The target was an EVE domain-containing protein from Verrucomicrobiota; the sequence below may be one domain of it.

Target sequence: MHSWLVKQEPETTLGKNSSRKKKTIWEGVHNYQARNFMRQMAKDDLVLFCHSGKAKELVRLAKVAKPAYPDPTAAEGDWSAFDLQAIKVLAQTVSLKKIKADPELQSMHLVRNSRLSVMPVDAKEFKRLLDLAQTSL

The starting binder was a minibinder of 64 residues.

Starting binder sequence: MRREELEALLEEYMYLARKRSQGQDPDDWEGNDANLTPAEHRRLKELDRMLNEEERAEAARRAQ

In silico complex, binder last:
Amino acid sequence: MHSWLVKQEPETTLGKNSSRKKKTIWEGVHNYQARNFMRQMAKDDLVLFCHSGKAKELVRLAKVAKPAYPDPTAAEGDWSAFDLQAIKVLAQTVSLKKIKADPELQSMHLVRNSRLSVMPVDAKEFKRLLDLAQTSL
Amino acid sequence: MRREELEALLEEYMYLARKRSQGQDPDDWEGNDANLTPAEHRRLKELDRMLNEEERAEAARRAQ
């Protein structure tokens, strides 16, 4: 598994239009399944970034800049963070509603487990999502 | 196309996509593809087209 999807609130550095920051720390994830997926990431793995909350949609393509390391915001527990680097804004956003309606994407963790914020995406799902976003690499 | 063939094309696509992304700078969205040779860039475009066509063919078969 070489590609991923992550979900976070629109206020993140990657979600801000005026930000010139290219890298952000993905931290504060206190879910064992998400942590375990995070620990399988390698540098340069491709990552799709999804807004959560009110506007639930894919908006950006990014990559893993630094794979899993101890989460500096964790007061206790064995938690991990990783560094994410922006590549490009998707030409068209892809809503969660559209993803849930797509027969090719029904097996995705995004569709089947709404609580998960870090998840694997297989190659066929990844390519399909880029097509829906009208984005070529 | 056959499942094995499709999986091989997807694998090649993801390899080239990842390779291209290693040199990309967000400040240079329209920059040159320094991490891909011209042949690799043409191949990535060809793979994109082939995979899009297969997705359409699969969708058409489902509609029958």
């Amino acid at each position: 598994m070489h590609s991923w999807l992550v979900k976070q609130e629109p206020e993140t550095t990657l979600g801000k239009n005026s930000s010139r920051k290219k890298k952000t720390i993905w931290e504060g994830v206190h879910n064992y399944q998400a942590r375990n997926f995070m620990r399988q990431m390698a540098k340069d793995d491709l990552v799709l970034f999804c807004h959560s909350g009110k506007a639930k949609e894919l908006v950006r393509l990014a990559k893993v800049a630094k794979p899993a390391y101890p989460d500096p915001t964790a007061a206790e527990g064995d938690w991990s963070a990783f560094d994410l680097q922006a590549i490009k804004v998707l030409a068209q956003t892809v809503s969660l509603k559209k993803i849930k309606a797509d027969p090719e994407l029904q097996s995705m963790h995004l569709v089947r487990n709404s609580r998960l914020s870090v998840m694997p995406v297989d190659a066929k799902e990844f390519k399909r999502l880029l097509d829906l976003a009208q984005t070529s690499l | 196309m056959r499942r094995e063939e499709l999986e091989a094309l997807l694998e090649e696509y993801m390899y080239l996509a990842r390779k291209r992304s290693q040199g990309q700078d967000p400040d240079d969205w329209e920059g040159n593809d320094a991490n891909l040779t011209p042949a690799e860039h043409r191949r990535l475009k060809e793979l994109d087209r082939m995979l899009n066509e297969e997705e359409r063919a699969e969708a058409a078969r489902r509609a029958q």

In the starting model, two binder helices lay against the target. On the first, Leu10, Tyr13 and Met14 rested on the target helix containing Ala123, Lys124, Phe126 and Lys127. Further along, binder Arg18 reached the target's Asp44 and Asp45, next to binder Ser21 and Gln22, while Ala17 and Arg20 met Leu137 near the target's C-terminus. The second binder helix was more polar: Asp48, Asn52, Glu55, Glu58 and Arg62 faced target Lys127, Arg128, Lys124 and Glu104, with Leu51 among them. The connecting loop placed Asp25, Asp27 and Trp29 near target Arg20, Lys22, Ile87 and Lys88.

Every structure and every effect reported here was computed, by comparing how a structure prediction model scored the interface before and after a change; nothing was measured. Each trial altered the best design so far, called the template.

Trial 1: L51W

The change replaced Leu51, on the second binder helix, with tryptophan. Leu51 had packed against target Lys127. The change was predicted to be strongly deleterious, and the template was kept. The model gave no reliable placement for Trp51, so its contacts could not be read. The larger aromatic ring may have been too bulky for this position.

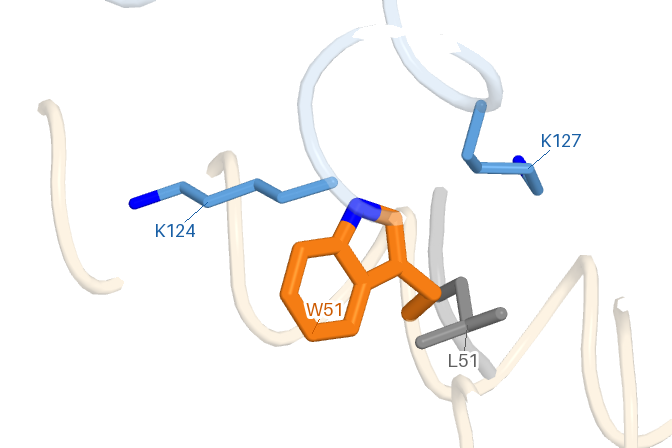
Close-up of L51W with target Lys124 and Lys127; the old side chain is gray, the new one orange and the target's residues blue. Throughout, dashed lines are the polar contacts of just the one model drawn; the discussion ignores those that don't recur across predictions.

Trial 2: R18L

Arg18, on the first binder helix, became leucine. The arginine had packed on target Asp44, formed a salt bridge with Asp45 and hydrogen-bonded to the backbone of Lys43. Affinity was expected to fall sharply, so the template stayed as it was. No trustworthy pose emerged for Leu18. The likely reason is charge: leucine cannot pair with an acidic residue.

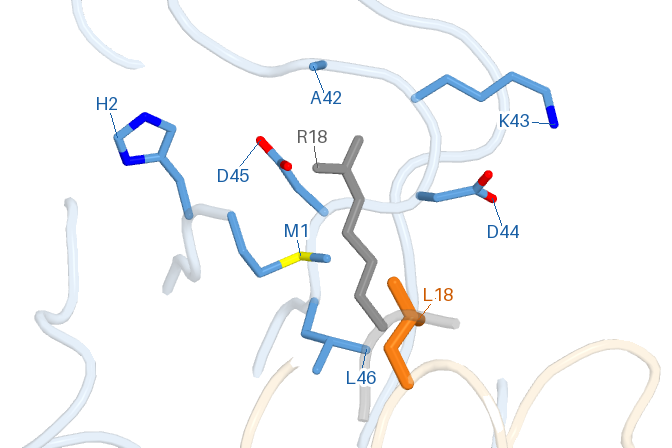
Close-up of R18L with target Met1, His2, Ala42, Lys43, Asp44, Asp45 and Leu46.

Trial 3: D27P

This change put proline in place of Asp27 in the binder's loop. The aspartate had formed salt bridges with target Arg20 and Lys22, and also packed on Lys22. The change was predicted to be neutral, and the template was retained. Pro27 made no lasting contact with the target. The lost charge pairs had perhaps contributed little to the predicted binding.

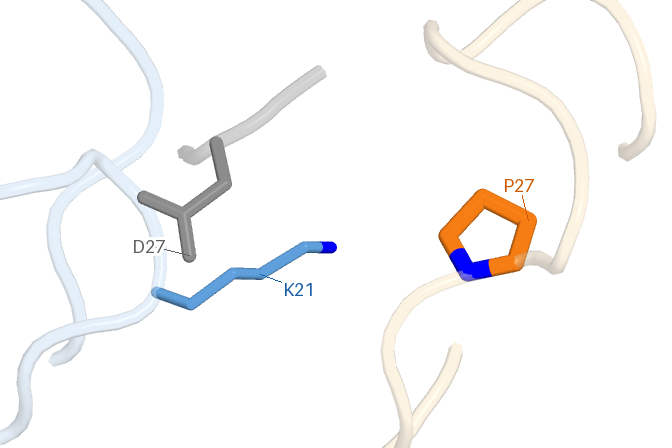
Close-up of D27P, with the old binder laid onto the new pose and target Lys21 drawn.

Trial 4: L10I + W29R

Two changes were made together. Leu10, on the first binder helix, had packed on target Ala123 and Lys124; Trp29, in the loop, had packed on Ile87 and Lys88. The pair was predicted to weaken binding greatly, and neither change was carried forward. Neither new side chain was placed with confidence. Arginine at 29 would bring positive charge towards Lys88, a possible source of repulsion, but the trial could not separate the two effects.

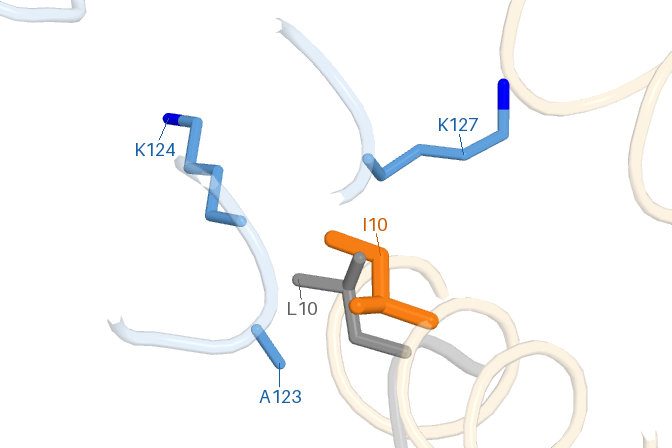
Close-up of L10I with target Ala123, Lys124 and Lys127.

Trial 5: A17L + R20H

Both changes lay on the first binder helix. Ala17 had packed on target Leu137, while Arg20 had packed on the same residue and hydrogen-bonded to its backbone. Together the changes were expected to enhance affinity, and the double variant became the new template. Leu17 now touched Leu46 as well as Leu137; His20 kept its packing on Leu137 but not the hydrogen bond. The added apolar surface at 17 plausibly helped, though the share of each change remained unknown.

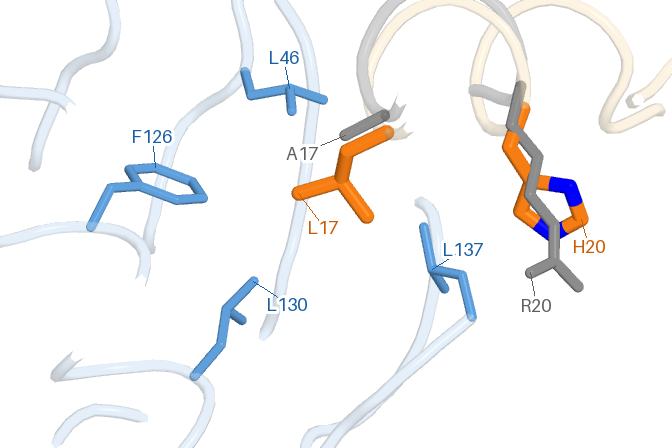
Close-up of A17L + R20H with target Leu46, Phe126, Leu130 and Leu137.

Trial 6: R18Y + S21R

In the new template, Arg18 packed on target Met1 and Asp44, hydrogen-bonded to the backbones of Lys43 and Asp44, and kept its salt bridge with Asp45. The backbone of binder Ser21 hydrogen-bonded to Lys63, and its side chain packed on Ile87. Changing both residues was predicted to be severely deleterious, and the template was unchanged. The new side chains had no dependable pose. Tyrosine lacks the positive charge that had faced Asp45, while arginine at 21 added charge near Lys63; either could have contributed.

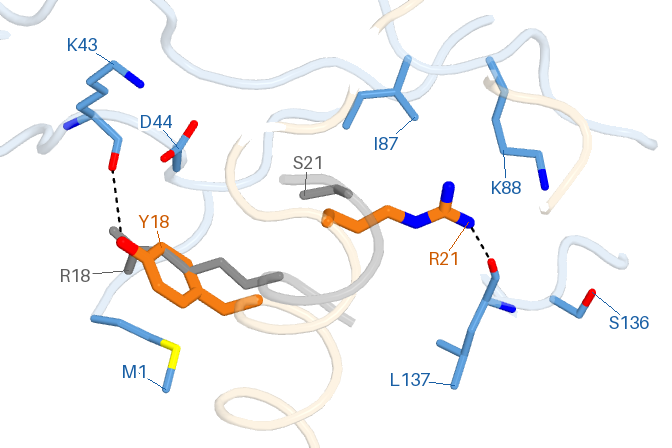
Close-up of R18Y + S21R with target Met1, Lys43, Asp44, Ile87, Lys88, Ser136 and Leu137.

Trial 7: S21V

Here Ser21 alone was changed, to valine. The serine had packed on target Ile87 and hydrogen-bonded to Lys63 through its backbone. The change was predicted to strengthen binding, and it was carried forward in a new template. Val21 kept the backbone hydrogen bond and packed on Leu46, Lys63 and Ile87. An apolar side chain probably suited the neighboring leucine and isoleucine better than a small polar one.

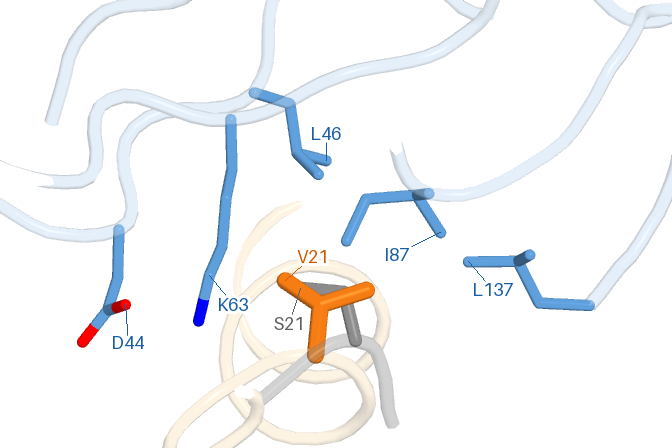
Close-up of S21V with target Asp44, Leu46, Lys63, Ile87 and Leu137.

Trial 8: L17V

The leucine introduced at binder position 17, which packed on target Leu46 and Leu137, was shortened to valine. This was expected to reduce affinity, and Leu17 stayed in the template. Val17 still touched both leucines, and binder His41 gained a hydrogen bond to the backbone of Leu137. The smaller side chain presumably covered less of the apolar surface, a loss the new hydrogen bond did not offset.

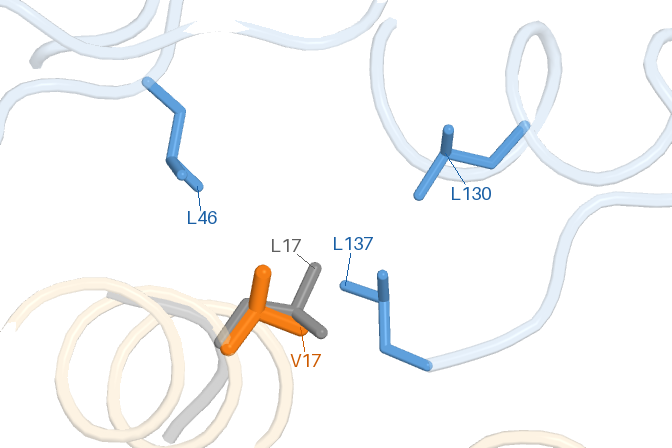
Close-up of L17V with target Leu46, Leu130 and Leu137.

Trial 9: M14F

Met14, on the first binder helix, packed on target Ala123 and Phe126 before it was changed to phenylalanine. The change was predicted to weaken binding by a large margin, and the template was kept. Yet Phe14 touched more of the target, adding Leu46 and Lys127, and binder Leu10 also reached Lys127. The contacts therefore do not explain the result; a poor fit of the rigid ring is only a possibility.

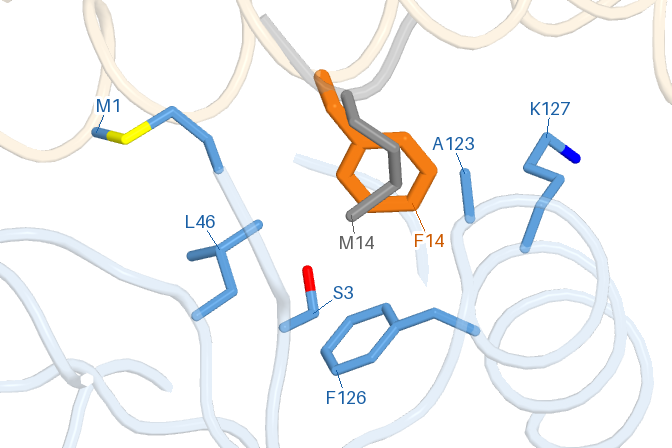
Close-up of M14F with target Met1, Ser3, Leu46, Ala123, Phe126 and Lys127.

Trial 10: L51F

Leu51, still packed on target Lys127, was changed to phenylalanine. A large loss of affinity was expected, and leucine was retained. Phe51 kept the contact with Lys127, and binder Leu10 gained one there. However, neighboring Asn52 lost its hydrogen bond to Lys127, and Glu55 no longer packed on Arg128. The bulkier ring may have disturbed these polar neighbors.

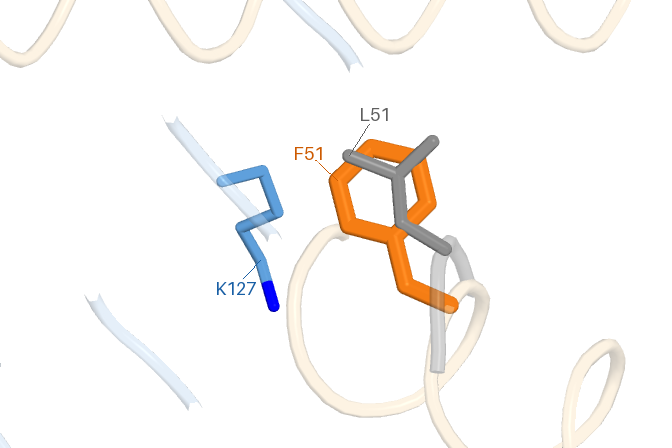
Close-up of L51F with target Lys127.

Trial 11: Q22K

Gln22, near the end of the first binder helix, packed on target Asp44. Its replacement by lysine was predicted to be deleterious, so the template was not altered. Lys22 of the binder also packed on Asp44. A positive charge beside an aspartate might have seemed favorable, and the contacts offer no explanation for the decline.

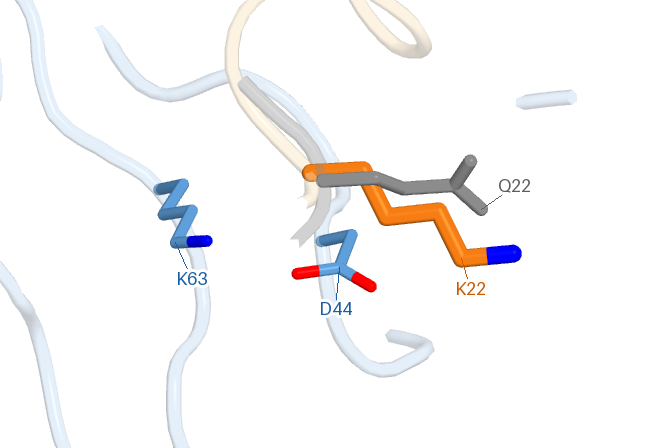
Close-up of Q22K with target Asp44 and Lys63.

Trial 12: R18H + V21A

Arg18 packed on target Met1 and Asp44, hydrogen-bonded to the backbone of Lys43 and paired with Asp45. Val21 packed on Leu46, Lys63 and Ile87, with a backbone hydrogen bond to Lys63. Changing both was predicted to be highly deleterious, and the template was preserved. His18 still packed on Met1 and Asp44 and hydrogen-bonded to the backbone of Asp44, but the salt bridge was gone; Ala21 only grazed its former partners. New contacts by binder Leu17, Asp27 and Trp29 did not compensate. Lost charge pairing and lost apolar surface may both have mattered.

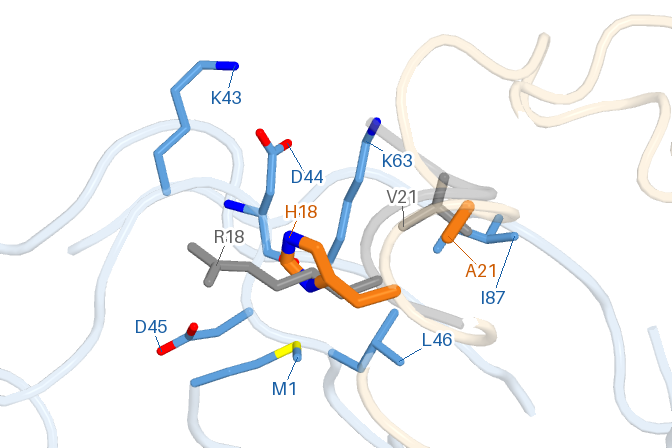
Close-up of R18H + V21A with target Met1, Lys43, Asp44, Asp45, Leu46, Lys63 and Ile87.

Trial 13: N52S

Asn52, on the second binder helix, hydrogen-bonded to target Lys127. Its change to serine was expected to improve affinity, and the variant became the new template. Ser52 hydrogen-bonded to both Lys127 and Asp131, while the binder as a whole shifted in the model. A small polar side chain seems to have suited this charged patch, although the shift makes the cause less certain.

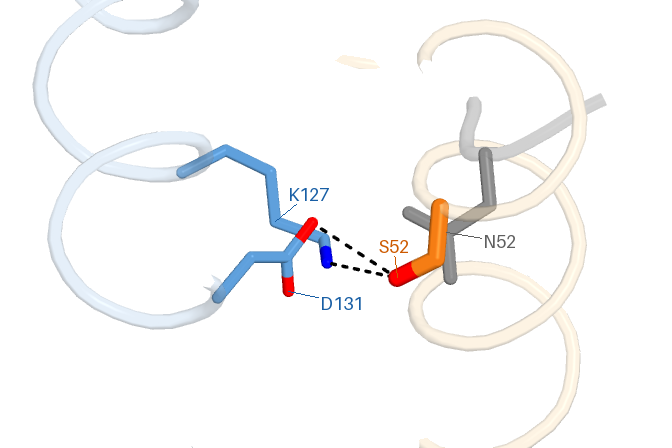
Close-up of N52S with target Lys127 and Asp131.

Trial 14: D25E

Asp25, in the binder's loop, now made only slight contact with target Gln85. Lengthening it to glutamate was predicted to be neutral, and the template stood. Glu25 lay at the margin of Lys100 and Ser114 in a shifted pose, where binder Glu30 gained a hydrogen bond to the backbone of Ser117. With negative charge preserved and contact weak both before and after, little effect would be expected.

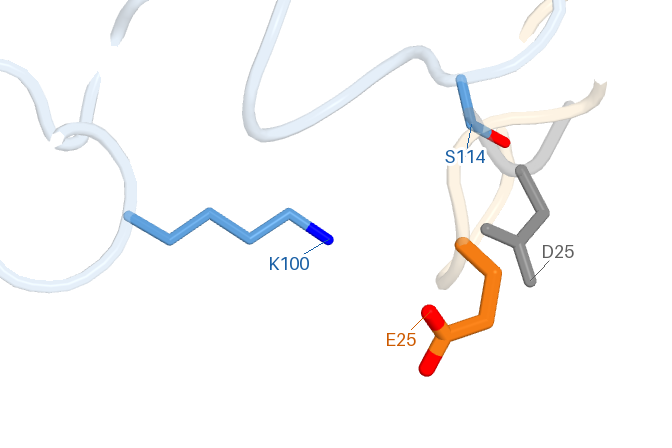
Close-up of D25E, with the old binder laid onto the new pose and target Lys100 and Ser114 drawn.

Trial 15: E55V

Glu55, on the second binder helix, packed on target Arg128 and formed a salt bridge with it, but also lay close to the like-charged Asp131. Replacement by valine was predicted to make no appreciable difference, and Glu55 was kept. Val55 packed on Lys124 and Arg128, and the pose moved, bringing binder Glu58 and Ala59 against Glu104. Losing the salt bridge may have been balanced by relief from the nearby negative charge and by the new packing.

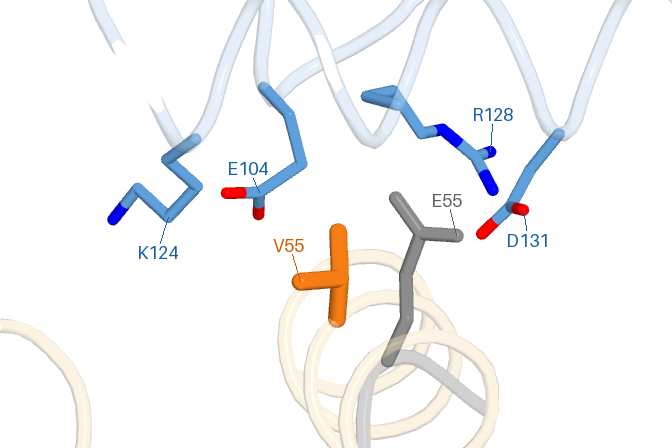
Close-up of E55V with target Glu104, Lys124, Arg128 and Asp131.

Trial 16: R18W + D48N

Arg18 still packed on target Met1 and Asp44, hydrogen-bonded to the backbone of Lys43 and paired with Asp45. Asp48, on the second binder helix, formed a salt bridge and a backbone hydrogen bond with Lys127, with Asp131 close by. The double change was predicted to weaken binding drastically, and the template remained in place. Neither replacement was positioned reliably. Each removed a charge that had faced an opposite one, but their contributions could not be divided.

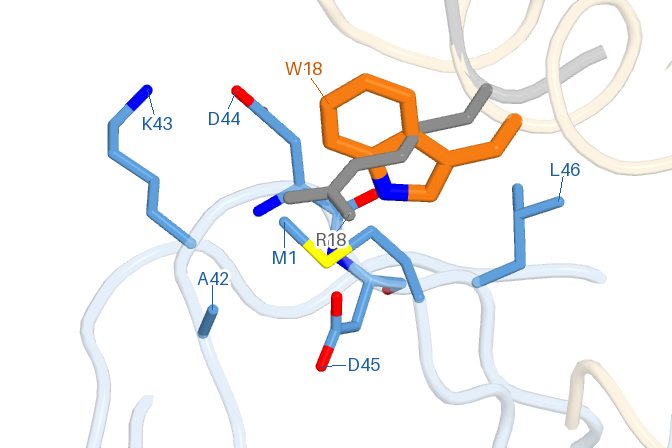
Close-up of R18W, laid onto the earlier design's pose, with target Met1, Ala42, Lys43, Asp44, Asp45 and Leu46.

Trial 17: R18D + S52E

These changes put acidic residues at Arg18, with its contacts to target Met1, Lys43, Asp44 and Asp45, and at Ser52, which hydrogen-bonded to Lys127 and Asp131. Together they were expected to reduce affinity severely, and the template was left intact. The model reached no firm pose for either side chain. Repulsion is a plausible cause, since Asp18 would face Asp44 and Asp45, and Glu52 would approach Asp131.

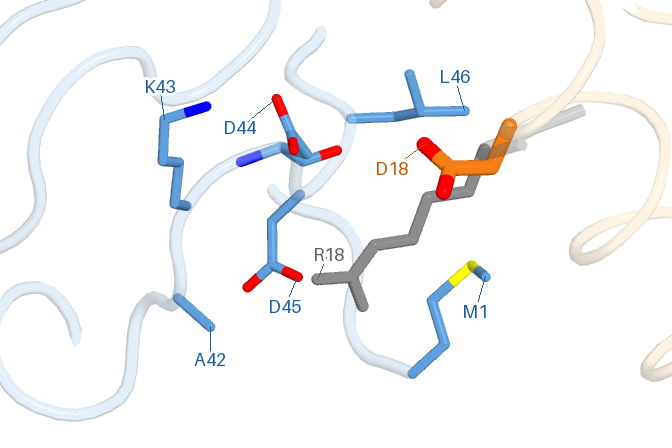
Close-up of R18D with target Met1, Ala42, Lys43, Asp44, Asp45 and Leu46.

Trial 18: R18S

Arg18 was changed on its own to serine, putting at stake its packing on target Met1 and Asp44, its hydrogen bond to the backbone of Lys43 and its salt bridge with Asp45. The change was predicted to be strongly deleterious, and Arg18 was retained. In a shifted pose, Ser18 packed on Met1 and hydrogen-bonded to the backbone of Asp44. Serine is short and uncharged, so the lost pairing with Asp45 is a likely reason.

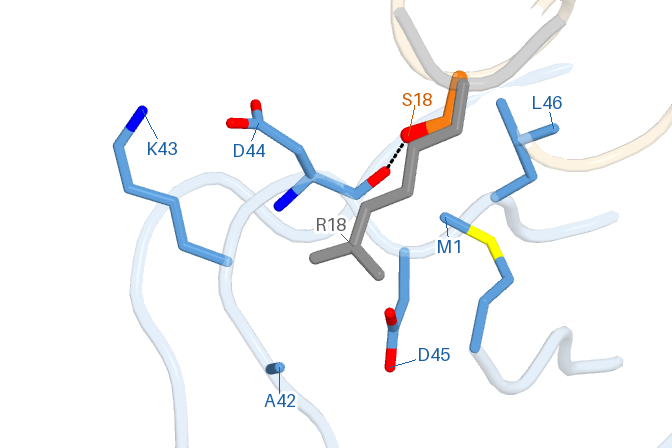
Close-up of R18S with target Met1, Ala42, Lys43, Asp44, Asp45 and Leu46.

The best design overall was the template from trial 13, carrying A17L + R20H + S21V + N52S. It was predicted to bind far more strongly than the starting design.

Final binder sequence: MRREELEALLEEYMYLLRKHVQGQDPDDWEGNDANLTPAEHRRLKELDRMLSEEERAEAARRAQ

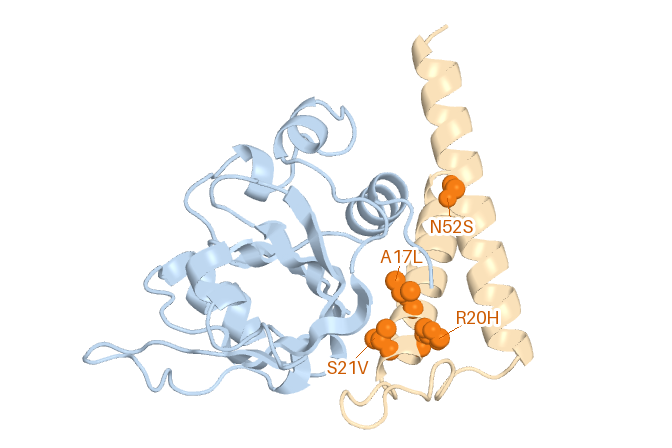
The whole final complex, with the target pale blue, the binder pale orange and the side chains that differ from the start shown as orange spheres.

What this target wants from a binder

The predictions favored, above all, an arginine at binder position 18, facing the target's Asp44 and Asp45. Every replacement tried there was predicted to be strongly deleterious, including leucine and serine tested alone, which suggests that neither apolar bulk nor a small polar group can stand in for its positive charge.

Beside it, the predictions favored apolar side chains: valine over serine at 21, near Leu46 and Ile87, and leucine over valine at 17, against Leu46 and Leu137. The value of histidine at 20 is unresolved, because it was tested only together with the change at 17.

Against the target's 123–127 helix, methionine at 14 and leucine at 51 were preferred to the larger aromatic residues tried, even where those kept or gained contacts. On the second binder helix, serine at 52 was favored over asparagine near Lys127 and Asp131. Glutamate at 55 appeared replaceable by valine, and the loop tolerated the changes tested singly at 25 and 27.

The predictions advise against removing positive charge at 18, placing lysine at 22, or enlarging 14 or 51 with aromatic rings. Acidic residues facing Asp44, Asp45 or Asp131 also look unwise, though that rests on a paired change. The roles of Leu10, Trp29 and Asp48 remain open, since each was altered only alongside another residue.